Researcher: The target, an acyl-CoA transferase from Gammaproteobacteria, is: MLVSCRWLVLFITFSWALFALAADTTSSNGLVDGERQEVAGYLARIEKNNPEEVAEVLQRAEQFFLNEGMRQDFSPVVLVLHGPEVAIFFRDNYLRYRPIVDLAAKLSALKVVDIKVCETQSHGLGLDLKTLLPFVGTVPVGPVEERRLIEIEKYIYF

The starting minibinder is: MSVKEKHRRFRFELLRKFVDGTLTLEEFVEMIKEAAREVAKTDDEELKRELGRELITIAEVFLPYEFGLDGEAFEELKRFILRALGLN

Here is the predicted structure of the unmutated complex.
């Protein structure tokens, strides 16, 4: 039985709409200090470091763009991958992770997300950075970049 | 509406159609061509190059990943974008 994945996306979209409304009230702009409500940027919270978490973040970022993408100051949601999930974005693994990679490529092209993999973790897993997919960037050490974005650039967790 | 705002609206509508499952290859190509014509209207050459690169990137990603097309289809659309913008 050949069933299109589009039907699964429709069900996920419905759930994401309810979740996105709740998340917007608690995760973004939940901290108001005086009259300032401007956000420098958003960093995805990657804690489980697995393909399912990456897919969920991409879907949340997709909904975020559908809600906020017309804003003049919109900026992509940054993903810094620093565990075994970095492997998703290497060419030899494409067929295994195709639904995730195809979505990530399109969202990256539309400036919805900005995906970066940790070079140190990639080397530790024996992954060849020359085979990293072209829409994916790198950072030398993922946790250092996350700290820089939060503490220096004043990004907020997404 | 400024060129930047029109381009932002183009990206939003493109994603909306993709998410809704209503984006056809023919419609995608026409949306890219119209976006290029709108970008061509600005006298700001730096902005024109920036938005032109974005359109080329969108075509390079969507044609293979969404529509399964080869590099020849991409090169044809890229030539259109560059010609419309006076960048080639």

Where do they meet?

Modeller: Binder helices 1 and 3 cover a hydrophobic target patch of Phe65, Leu66, Leu107, Ala109 and Leu110. The target's Met70 and Gln72 lie in a loop on one side, and its Lys106 on the other. All structures and binding outcomes here are computed, not measured.

Researcher: What happens when the binder changes phenylalanine 18 to tryptophan and tyrosine 65 to tryptophan?

Modeller: Predicted binding hardly moves. Trp18 keeps the contacts with target Leu103 and Lys106. Trp65 hydrogen-bonds to target Tyr94 and Asp102 but leaves Ala105. The parent sequence, our best so far, stays.

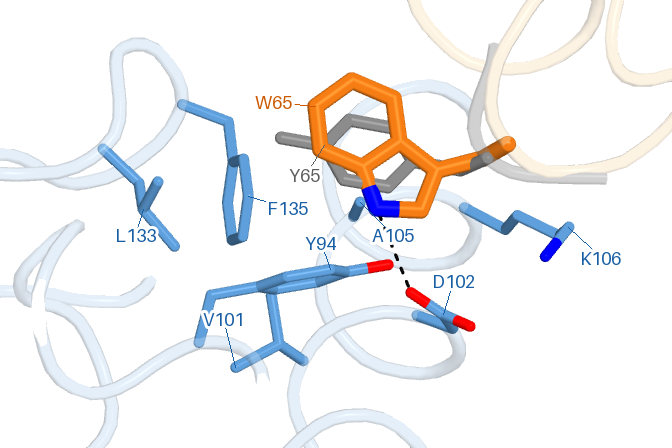
Tyrosine 65 to tryptophan near target Tyr94 and Asp102, with the old side chain gray, the new one orange and the target blue. Here and below, any dashes link polar atoms that lie close in one sampled model; a bond that most other predictions lack is treated as absent in the text.

Researcher: And phenylalanine 12 to tyrosine with phenylalanine 62 to valine?

Modeller: The modelled interaction is about as strong, so neither is kept. Tyr12 adds a hydrogen bond to the backbone of target Leu66. Val62 loses touch with target Lys106 and Leu110, but binder Phe18 now reaches Leu110, perhaps compensating.

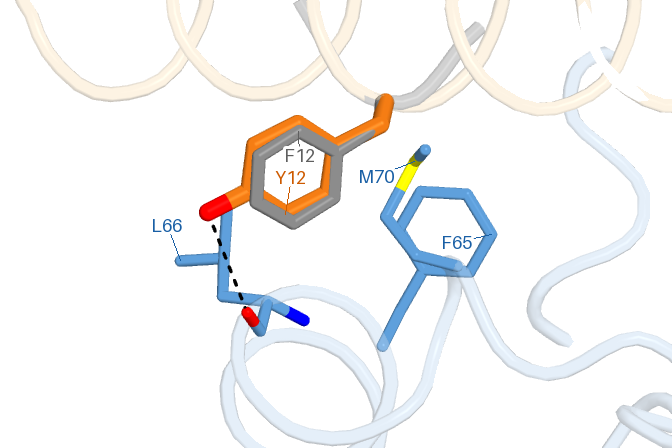
Phenylalanine 12 to tyrosine beside target Phe65, Leu66 and Met70.

Researcher: What about phenylalanine 12 to tyrosine, glycine 21 to serine and phenylalanine 62 to alanine?

Modeller: This variant is predicted to bind far worse and is dropped. Tyr12 behaves as before, neither Ala62 nor the loop residue Ser21 holds the target, and the binder shifts. Alanine may leave a cavity too large to tolerate, or the loop may need glycine's flexibility.

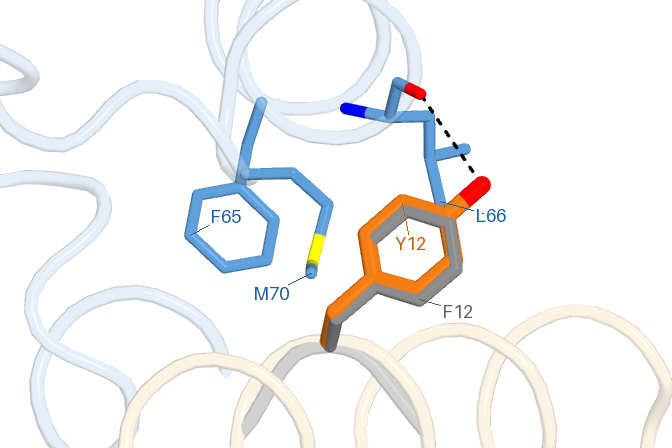
Phenylalanine 12 to tyrosine, superposed, with target Phe65, Leu66 and Met70.

Researcher: Tyrosine 65 to histidine and glutamate 66 to arginine?

Modeller: The predicted effect is neutral, and the parent sequence stands. His65 keeps only target Asp102, and Arg66 gives up the salt bridge to target Lys106. The contacts don't explain why these losses cost so little.

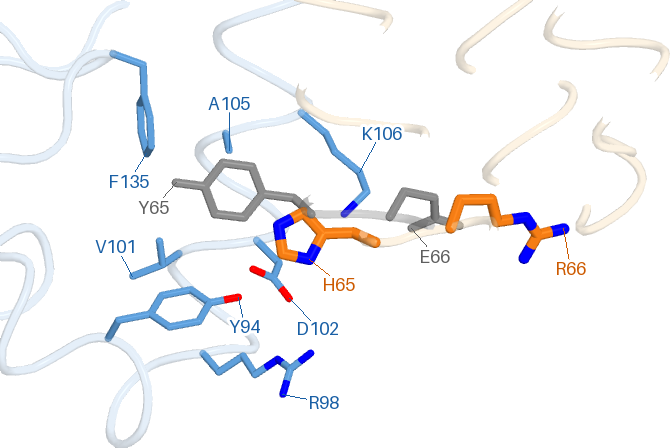
Tyrosine 65 to histidine and glutamate 66 to arginine near target Asp102 and Lys106.

Researcher: How about arginine 8 to glutamine, arginine 11 to glutamate and glutamate 66 to aspartate?

Modeller: The modelled interface deteriorates, so these go no further. Gln8 trades packing against target Met70 and Gln72 for backbone hydrogen bonds to Gly69 and Arg71. Glu11 pairs with target Lys111 but loses arginine's bond to the Leu110 backbone, while Asp66 keeps its salt bridge. Losing the long arginines may outweigh the new polar contacts.

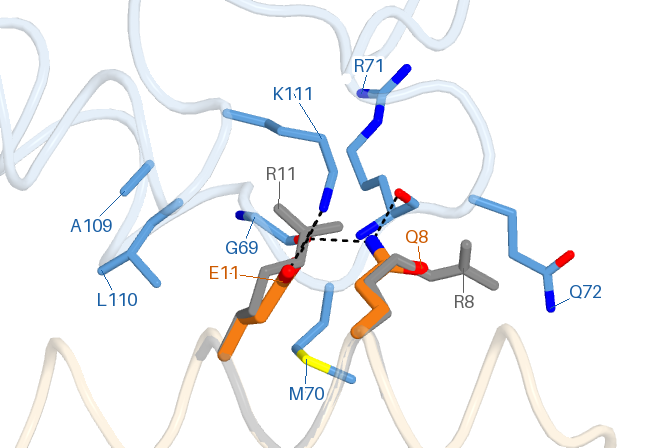
Arginine 8 to glutamine and arginine 11 to glutamate near target Met70, Gln72, Leu110 and Lys111.

Researcher: Glutamate 5 to glutamine, glutamate 54 to glutamine and aspartate 70 to glutamate?

Modeller: Predicted affinity rises, and this becomes the parent sequence. Gln5 grazes target Gln72, Gln54 rests against target Lys111 as glutamate did, and Glu70 makes no lasting contact. Removing negative charge might help, but the contacts offer little explanation and no edit is isolated.

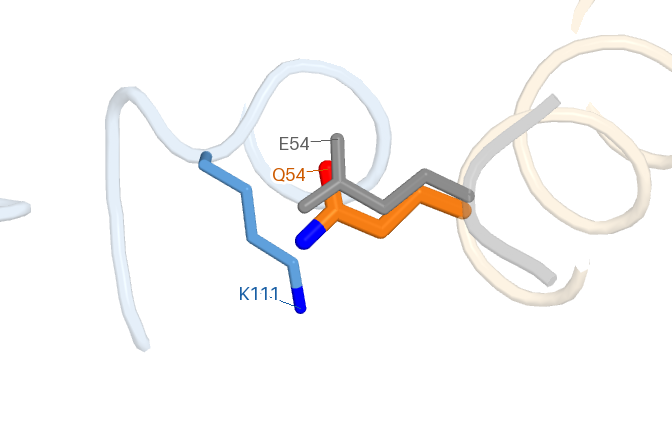
Glutamate 54 to glutamine beside target Lys111.

Researcher: From there, arginine 8 to glutamine and glutamate 66 to alanine?

Modeller: The modelled interaction gets weaker, and both are discarded. In this parent sequence, Arg8 lies along target Gly69, Met70 and Gln72 and bonds to the Gln72 backbone. Gln8 bonds to the loop elsewhere but loses Gln72, while Ala66 cannot pair with target Lys106. Either loss could matter.

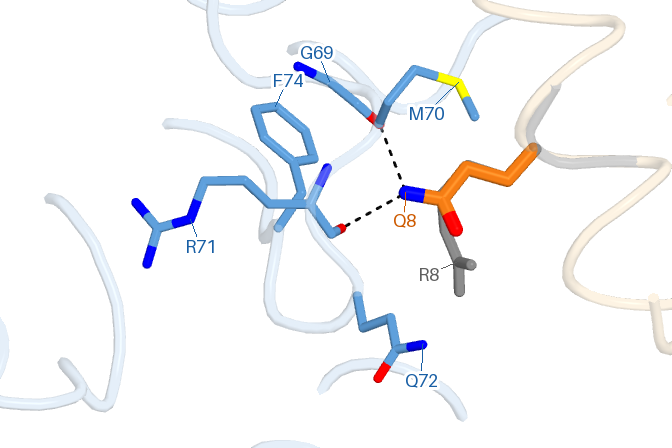
Arginine 8 to glutamine by target Gly69, Met70, Arg71 and Gln72.

Researcher: Arginine 8 to aspartate, phenylalanine 18 to proline and phenylalanine 62 to histidine?

Modeller: Predicted affinity falls sharply, ruling this variant out. It has no reliable placement, so its contacts cannot be read. Plausibly, proline distorts helix 1, aspartate is too short for the target loop, and histidine is too polar for target Leu110.

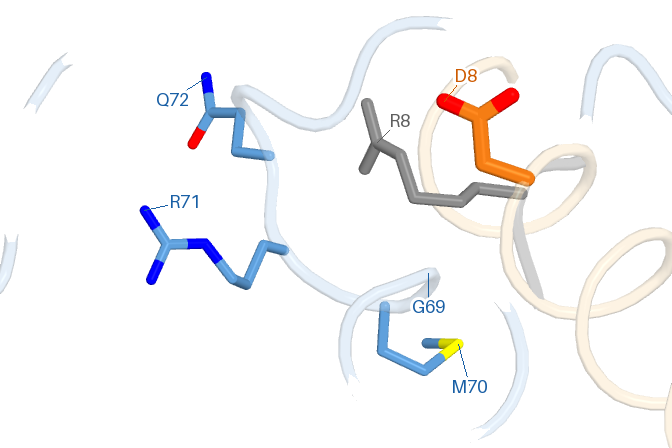
Arginine 8 to aspartate, laid onto the earlier pose near target Met70 and Gln72.

Researcher: Arginine 11 to isoleucine with phenylalanine 18 to tyrosine?

Modeller: Predicted binding holds level, leaving the parent sequence in place. Ile11 loses the backbone bond to target Leu110 but packs against it and Phe65. Tyr18 adds a hydrogen bond to target Lys106. Gains and losses may cancel.

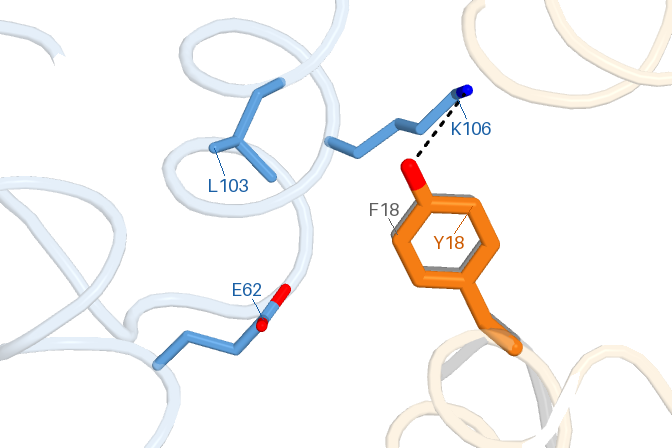
Phenylalanine 18 to tyrosine near target Glu62, Leu103 and Lys106.

Researcher: Arginine 8 to alanine and valine 19 to asparagine?

Modeller: The predicted effect is negative, so neither stays. Ala8 only brushes the target loop that arginine covered. Asn19 hydrogen-bonds to target Glu62 but loses valine's contact with Leu66. Reduced packing at either position could be responsible.

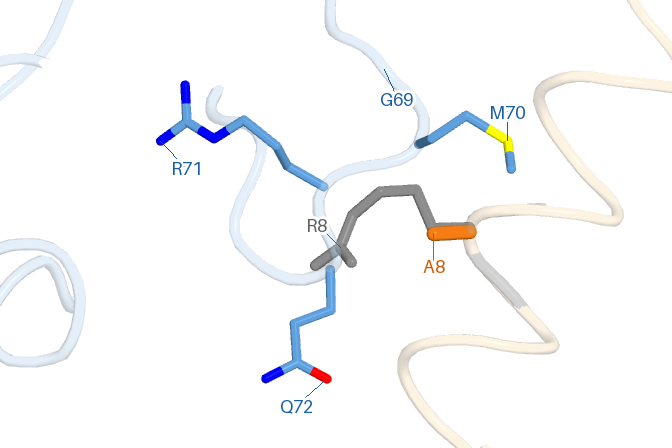
Arginine 8 to alanine by target Gly69, Met70, Arg71 and Gln72.

Researcher: Lysine 4 to arginine and phenylalanine 12 to valine?

Modeller: The modelled interface improves, and both enter the parent sequence. Position 4 makes no stable contact either way. Val12 keeps target Phe65 and Met70 and exchanges Leu66 for Gly69, while binder Arg11 gains Phe65. A smaller side chain may seat helix 1 more snugly, though Arg4 could contribute.

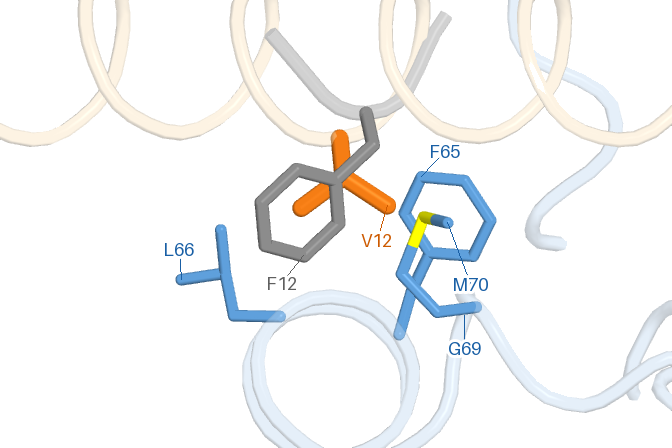
Phenylalanine 12 to valine among target Phe65, Leu66, Gly69 and Met70.

Researcher: Glutamate 46 to alanine, arginine 53 to glutamate and alanine 84 to valine?

Modeller: Predicted affinity is much the same, and none is adopted. These positions, in helices 3 and 4, have no steady hold on the target before or after.

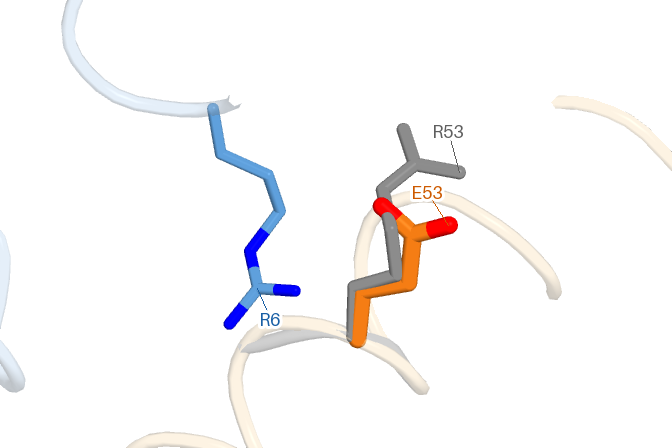
Arginine 53 to glutamate with target Arg6.

Researcher: Glutamine 5 to glutamate and glutamate 66 to arginine?

Modeller: The modelled interaction gets much weaker, so the parent sequence remains. Glu5 loses a light touch on target Met70. Arg66 abandons target Lys106 for a salt bridge with Glu151, and the binder moves. Repulsion from Lys106 may contribute, but Arg66 was tolerated earlier alongside His65, so its cost seems to depend on context.

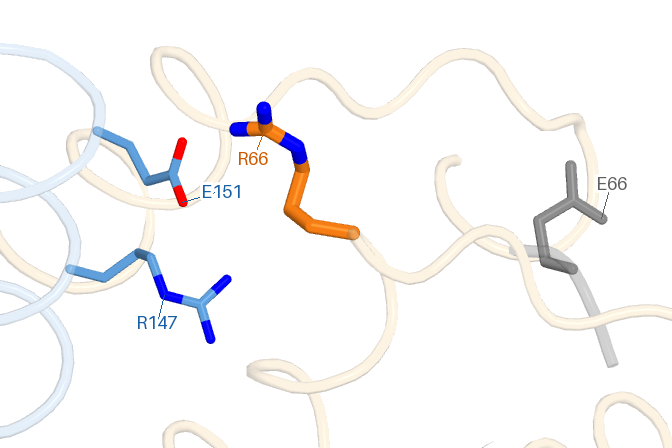
Glutamate 66 to arginine near target Arg147 and Glu151.

Researcher: Glutamate 27 to aspartate, glutamate 46 to alanine and lysine 48 to isoleucine?

Modeller: There is no real predicted change, probably because neither the old nor the new side chains engage the target. None carries forward.

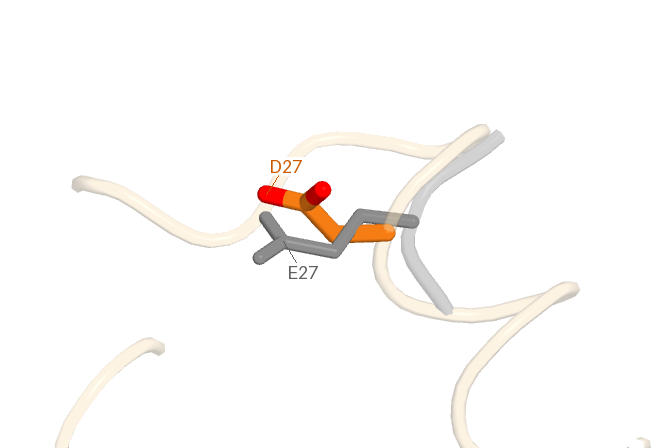
Glutamate 27 to aspartate, with no target residue close enough to draw.

Researcher: Phenylalanine 18 to threonine and isoleucine 32 to valine?

Modeller: This variant is predicted to bind about equally and is set aside. Thr18 only skims target Lys106, where phenylalanine packed, and position 32 stays off the interface. A ring at 18 appears dispensable.

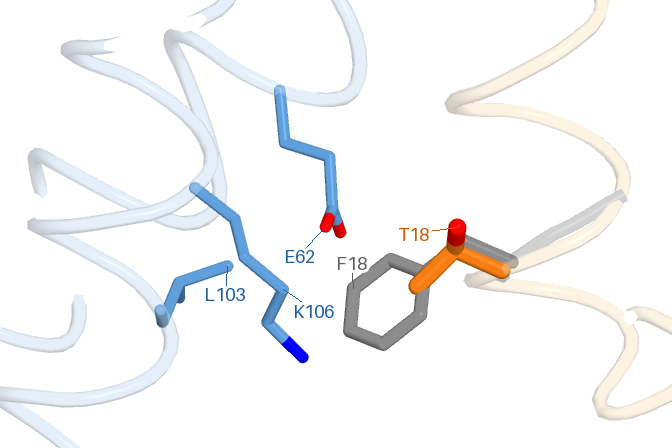
Phenylalanine 18 to threonine near target Glu62, Leu103 and Lys106.

Researcher: Which design comes out best?

Modeller: The one carrying Arg4, Gln5, Val12, Gln54 and Glu70. It is predicted to bind far better than the start, with a confidently modelled interface.

Its sequence is: MSVRQKHRRFRVELLRKFVDGTLTLEEFVEMIKEAAREVAKTDDEELKRELGRQLITIAEVFLPYEFGLEGEAFEELKRFILRALGLN

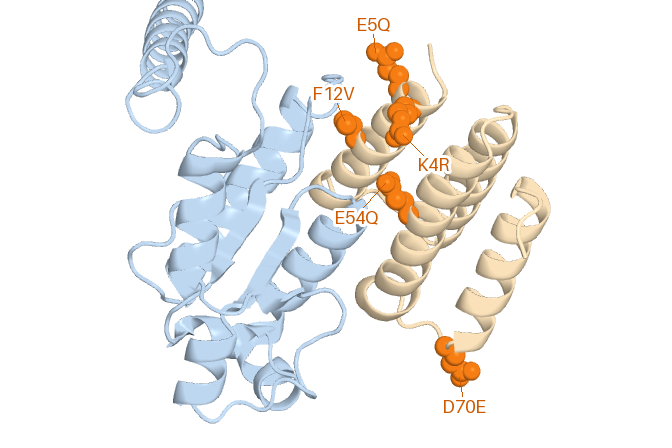
The final complex, with the target pale blue, the binder pale orange and side chains that differ from the start as orange spheres.

Researcher: So what does this target want from a binder?

Modeller: The predictions favor hydrophobic cover for its central patch: binder Val12, Leu15 and Val19 over target Phe65, Leu66 and Met70, and binder Ile58, Val61 and Phe62 over target Ala109 and Leu110. Leu15, Ile58 and Val61 were never varied, so their case rests on contacts alone.

At the rim, they favor a long Arg8 along the target's Met70 loop, Arg11 or isoleucine against its Leu110, and Glu66 facing its Lys106. Glutamines at binder positions 5 and 54 belong to a favorable combination, while positions 18 and 65 accept several side chains.

The predictions argue against shortening Arg8, putting proline in helix 1, alanine at 62 or asparagine at 19, and risking arginine at 66, though each came with other edits. Extra hydrogen bonds bring no predicted gain in variants that also give up packing.